Researcher: The target is a DUF721 domain-containing protein, or possibly one domain of it: MSRTNDKTLKEALEQMLKAYKLKNKYDETFAVSSWEEVVGKAVANRTKEIYISNKKLFVRIESSVVKNQLVIMRSQILQSLNEKAGAIVVEEIVFL

The starting design is an 86-residue minibinder: PSASERLSAIAERAKRNPDDLRVLEEAALQVTAIVLREDVSEEESRQAIRVLYYIAREAGDGLLPLRRFFEKNADTFAEEIAEAEQ

Here is the predicted structure of the unmutated complex.
């Protein structure tokens, strides 16, 4: 009986972890899709690459001036992306 | 330290940071890892459920998989949930 409950807990947590990882991938994809809404069309048009890996948002910006402006605003950008995702998907921005 | 001691430490960190979804998420994943990677006792399993329930209450919709976990498994873990609410 006790060992059956332990195995039931492990199975339930494994299912949650699978759903959690699937939900996390969805949230990452949605956050990246929200980039233009967060930073505006002009900045989005200058963004050459954008992706999330290990809670870091990697972005390549064609303009040094725009890049410097985004560095100043990085905390606001991170907060907005996570709010759009409804979860913490990024903790840091890395400018390529 | 024992699994019970580590679970208690995780719970304390979550209690010190109840509004920090990053801390709450990390706590939930740490509890999950202990249960999945170790042979925990029946009491440690019940403790883990109680800690996860506390985290779920604080996080609400901020940790949807954890909320769904308790919605799906409420009957199975009813005793542990009742203990955590006391």

How does it sit?

Modeller: All structures and binding outcomes here are computed, not measured. Binder V35, I49, F69 and F77 cover a hydrophobic patch formed by target L9, A12, L13 and M16. Binder E25, L29 and P65 meet target Y20, while binder E38 and D39 hold target K10.

Researcher: If we change L to E at position 21 and E to K at position 42, do we lose affinity?

Modeller: No, predicted affinity is about the same, so neither change is kept. These helical positions make no steady target contact before or after. Binder T32 gains target L17, and binder R37 reaches target Y26 and K84, without evident benefit.

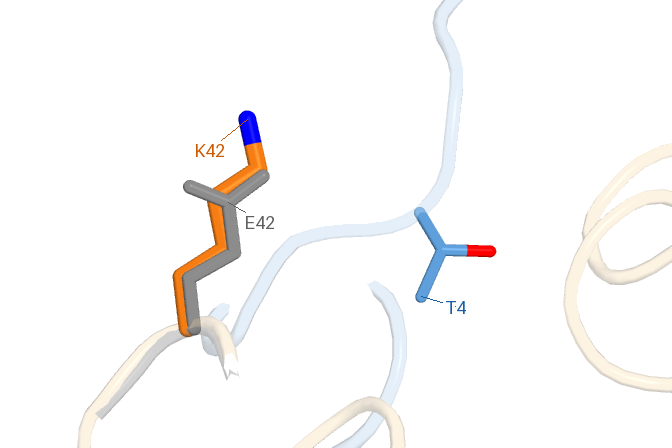
E to K at position 42 near target T4, with the old side chain gray, the new one orange and the target blue. Dashes in these pictures mark polar contacts in a single prediction; the description keeps to bonds found in a majority of the models.

Researcher: Do V to R at position 40 and G to Y at position 62 strengthen or weaken binding?

Modeller: They are predicted to weaken it, and the pose becomes uncertain. In the binder's loops, V40 only grazed target D6 and G62 had no steady partner. Larger side chains may disturb those loops.

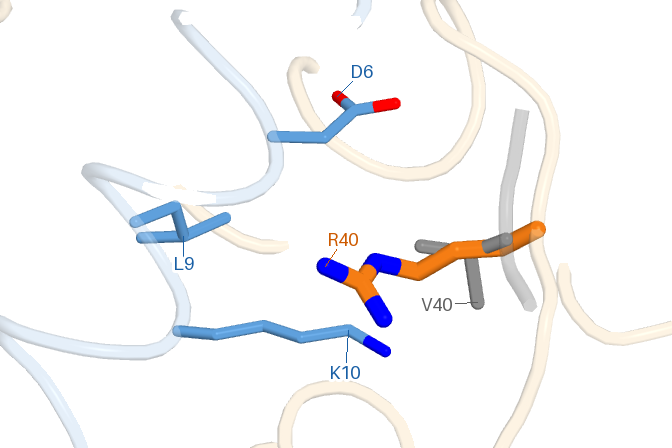
V to R at position 40, overlaid on the earlier pose beside target D6, L9 and K10.

Researcher: Do Q to L at position 30 and D to R at position 39 undermine the running best?

Modeller: No, predicted binding improves greatly, making this the running best. On binder helix 2, L30 rests against target T29, where glutamine had no steady contact. Loop position 39 gives up its salt bridge to target K10, while binder T32 and L52 gain target L17 and L13. Better hydrophobic packing may explain the gain, but neither change is isolated.

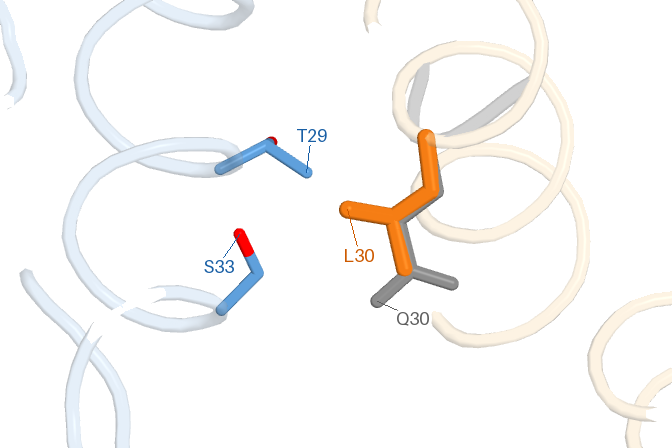
Q to L at position 30, beside target T29 and S33.

Researcher: Characterise the effect of L to F at position 30 with A to L at position 33.

Modeller: Very unfavourable in the prediction, with no reliable pose. Binder L30 and A33 lay against target T29 and Y26. Enlarging both probably crowds that face of helix 2.

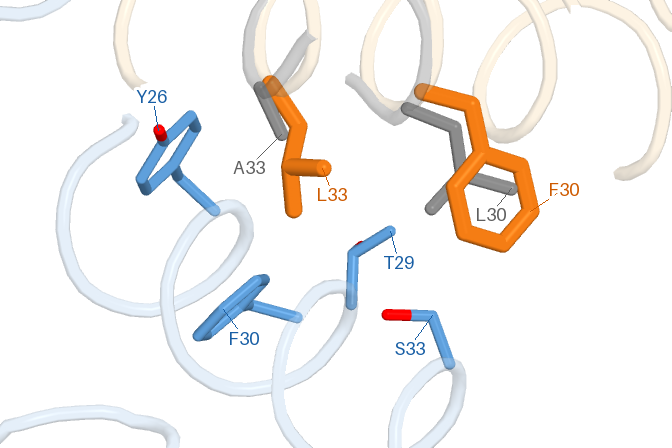
L to F at position 30 and A to L at position 33, with target Y26, T29, F30 and S33.

Researcher: With T to I at position 32 and S to A at position 45, do we lose affinity?

Modeller: Yes, predicted affinity falls sharply. Binder position 32 keeps target L13 and Y26 but loses L17, so isoleucine may fit less well than the smaller threonine. Position 45, on helix 3, still touches target D6. Contacts also appear elsewhere, leaving the size of the drop unexplained.

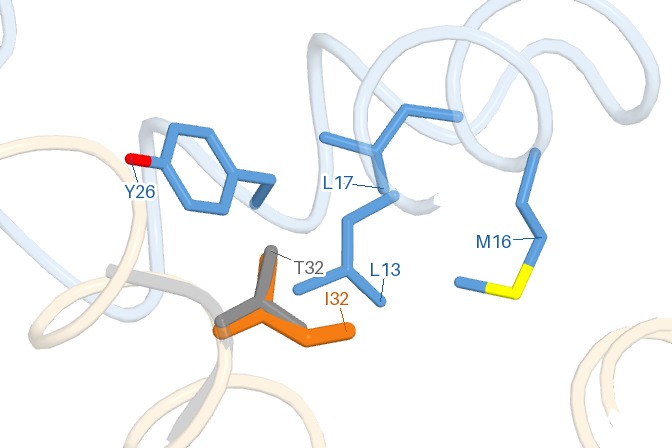
T to I at position 32, among target L13, M16, L17 and Y26.

Researcher: Do L to A at position 30 and R to F at position 37 strengthen or weaken binding?

Modeller: They are predicted to weaken it greatly, leaving no trustworthy pose. Binder L30 touched target T29, and loop residue R37 hydrogen-bonded to target Y26 while lying against Y26 and F30. Alanine has less reach and phenylalanine cannot make that bond, so either could be responsible.

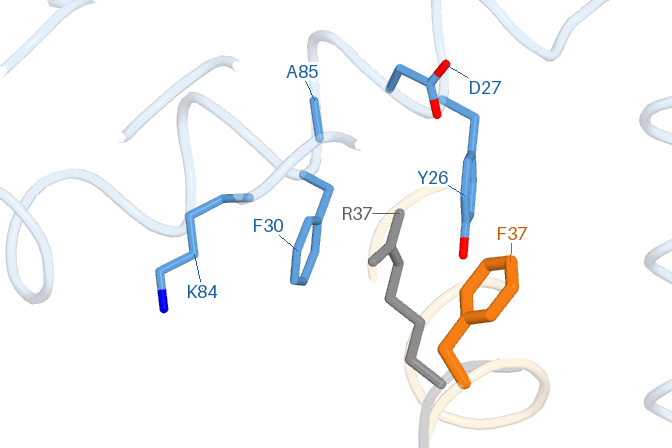
R to F at position 37, overlaid on the earlier pose with target Y26, D27, F30, K84 and A85.

Researcher: Do A to P at position 33 and L to R at position 52 undermine the running best?

Modeller: Yes, severely, by prediction, and the pose is unresolved. Binder A33 met target Y26, and L52 met target L13. Proline may distort helix 2, while arginine brings charge to a hydrophobic patch.

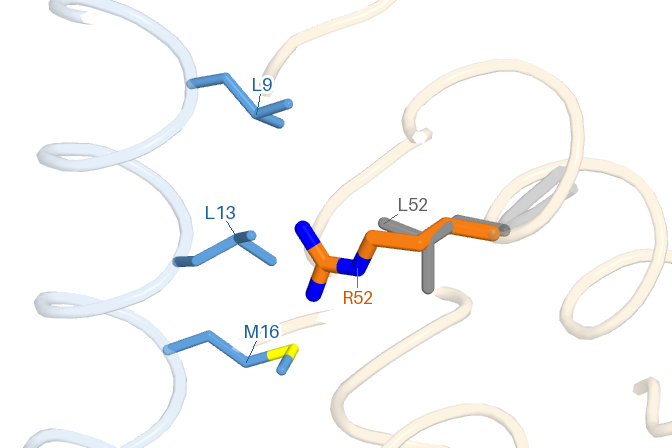
L to R at position 52, overlaid on the earlier pose near target L9, L13 and M16.

Researcher: Characterise P to A at position 18 with E to Q at position 42.

Modeller: Favourable: predicted binding improves, and this mutant becomes the running best. Binder E42 only brushed target M1 and S2, whereas Q42 hydrogen-bonds to the backbone of target T4. Loop position 18 has no steady contact either way. The neutral amide is the plausible cause, since lysine found no partner here, though A18 could help indirectly.

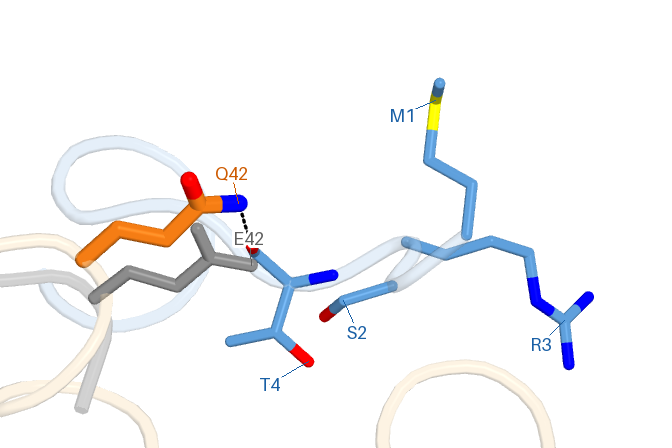
E to Q at position 42, beside target M1, S2, R3 and T4.

Researcher: If we change S to T at position 45 and F to L at position 69, do we lose affinity?

Modeller: Yes, predicted affinity drops steeply, and the binder sits differently. On helix 4, F69 covered target A12, L13 and M16; leucine meets M16, A19 and Y20 instead. Binder T45 presses on target L9 and K10, where serine made only light contacts. The aromatic ring may help fix the binder's position.

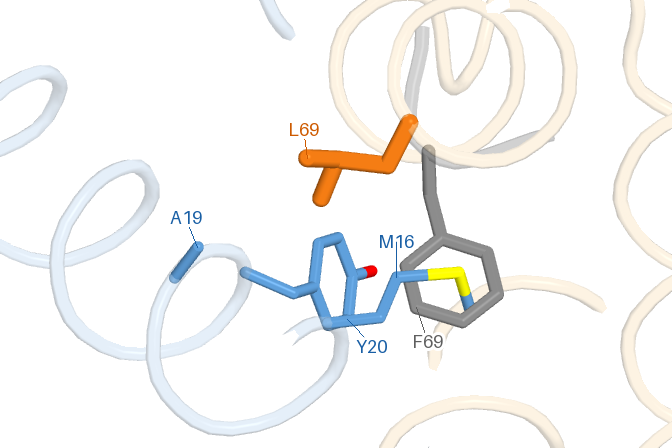
F to L at position 69, with target M16, A19 and Y20.

Researcher: Do K to F at position 72 and F to W at position 77 strengthen or weaken binding?

Modeller: They are predicted to weaken it greatly. Binder position 72 loses its hydrogen bond to target Q15, which phenylalanine cannot supply. Binder W77 keeps target L9 but trades T4 for T8, suggesting that the larger ring sits differently.

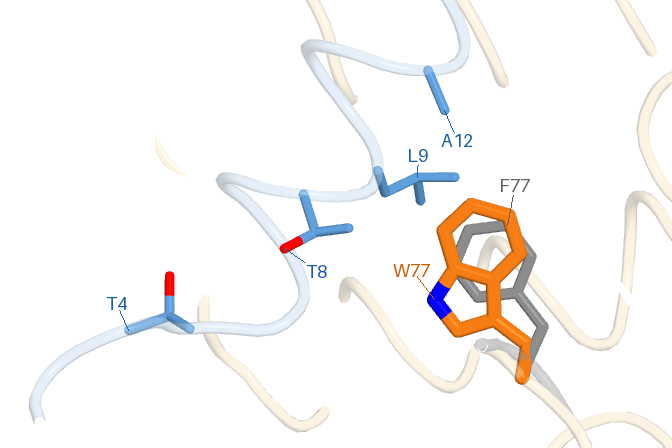
F to W at position 77, near target T4, T8, L9 and A12.

Researcher: Do R to Y at position 37 and E to N at position 38 undermine the running best?

Modeller: Yes, the predicted loss is large. Binder R37 formed a salt bridge with target D27, hydrogen-bonded to Y26 and the backbone of K84 and A85, and lay against F30. Binder E38 made a backbone hydrogen bond with target K10. Neither replacement holds a steady contact, and binder L29, T32 and L36 lose target Y26. Arginine's reach and charge probably anchor this loop.

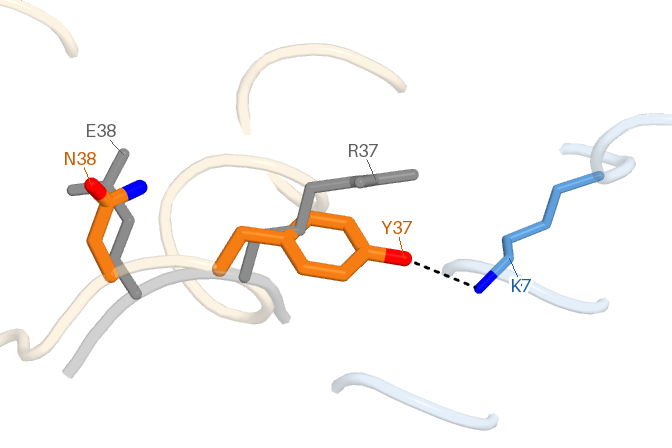
R to Y at position 37 and E to N at position 38, with target K7.

Researcher: Characterise V to I at position 40 with A to P at position 48.

Modeller: Unfavourable: predicted binding suffers. Binder position 40 loses its faint touch on target D6, while position 48 still skims target L9. The backbone bond between binder E38 and target K10 disappears, perhaps because proline strains helix 3 or isoleucine shifts the loop.

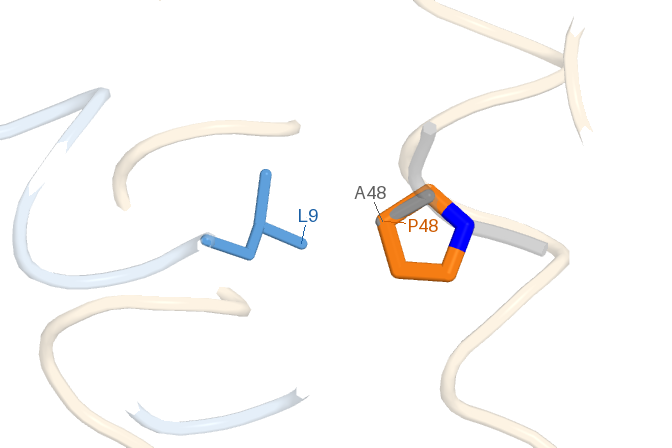
A to P at position 48, beside target L9.

Researcher: With I to L at position 49 and E to Y at position 79, do we lose affinity?

Modeller: Yes, predicted affinity falls. Binder I49 sat against target T4 and L9, which leucine hardly reaches, so branching may matter. Position 79 stays marginal near target M1. Binder F77 gains target T8, but binder K72 loses target Q15.

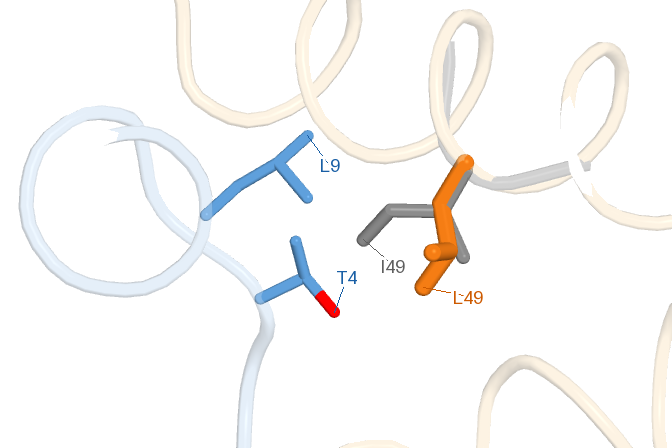
I to L at position 49, with target T4 and L9.

Researcher: Do L to S at position 29 and L to Y at position 66 strengthen or weaken binding?

Modeller: They are predicted to weaken it greatly. Binder L29 spanned target K25, Y26 and T29; serine only grazes Y26. Binder Y66 firms up a faint contact with target M16 and hydrogen-bonds to Y26, but binder A33, L36 and R37 lose interactions with that tyrosine. The new bond apparently cannot compensate.

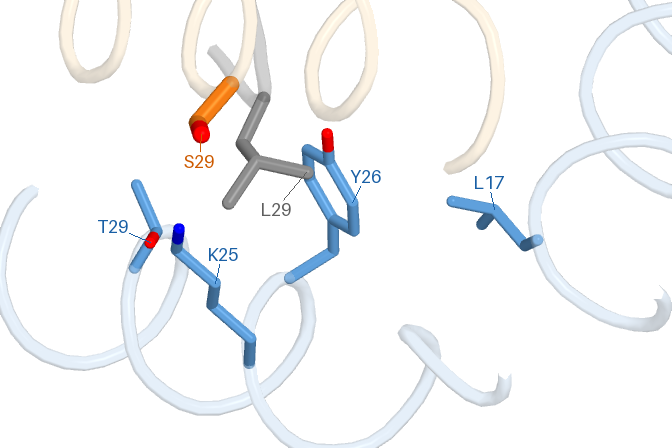
L to S at position 29, near target L17, K25, Y26 and T29.

Researcher: Do L to V at position 29 and E to D at position 80 undermine the running best?

Modeller: Yes, predicted binding is much weaker. Binder V29 keeps target Y26 and T29 but misses K25, and D80 loses glutamate's hydrogen bonds to target S2 and T4. Binder L30 also leaves target T29, and R37 loses its bond to target Y26. Both replacements may simply be too short.

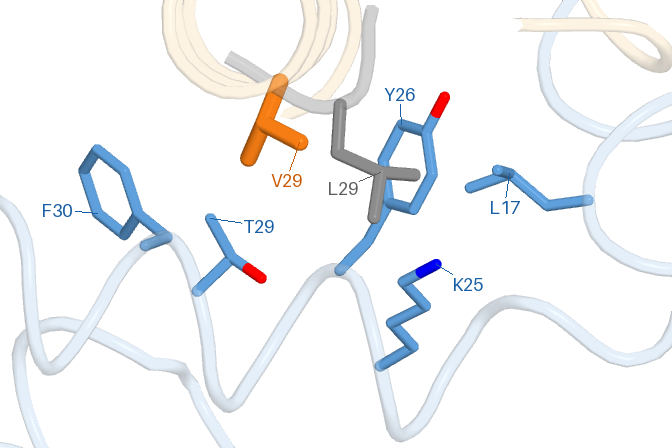
L to V at position 29, with target L17, K25, Y26, T29 and F30.

Researcher: Characterise L to Q at position 30 with F to Y at position 77.

Modeller: Very unfavourable in the prediction, with no dependable pose. Binder L30 touched target T29, and F77 touched target T4 and L9. Both changes add polarity at packing sites. The starting design found a pose with Q30, so tyrosine's hydroxyl may share the blame.

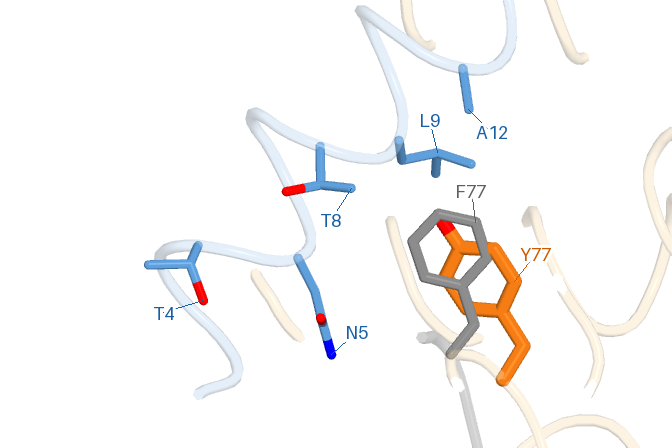
F to Y at position 77, near target T4, N5, T8, L9 and A12.

Researcher: Which design is best overall?

Modeller: The one combining P to A at position 18, Q to L at position 30, D to R at position 39 and E to Q at position 42. It has a confident modelled interface and is predicted to bind far better than the start: PSASERLSAIAERAKRNADDLRVLEEAALLVTAIVLRERVSQEESRQAIRVLYYIAREAGDGLLPLRRFFEKNADTFAEEIAEAEQ

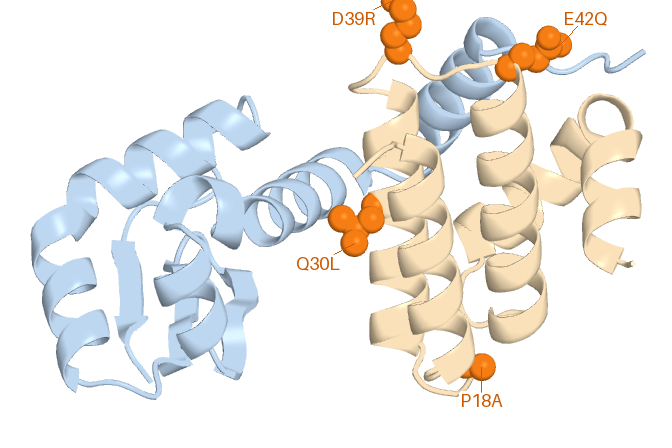
The final complex, with the target pale blue, the binder pale orange and side chains that differ from the start as orange spheres.

Researcher: What does this target want from a binder?

Modeller: The predictions favour hydrophobic cover for target L9 to M16 from binder V35, I49, L52, F69 and F77. Around target Y26 and T29, they favour binder leucines at 29 and 30, with compact T32 and A33. Polar groups need reach: binder R37 for target Y26, D27 and the K84 backbone, K72 for target Q15, and Q42 and E80 for the target's N-terminus.

Changes came in pairs, so individual preferences are inferences. Still, the predictions argue against helical prolines, aromatics at binder position 37, charge against the hydrophobic patch, and resizing side chains that already fit.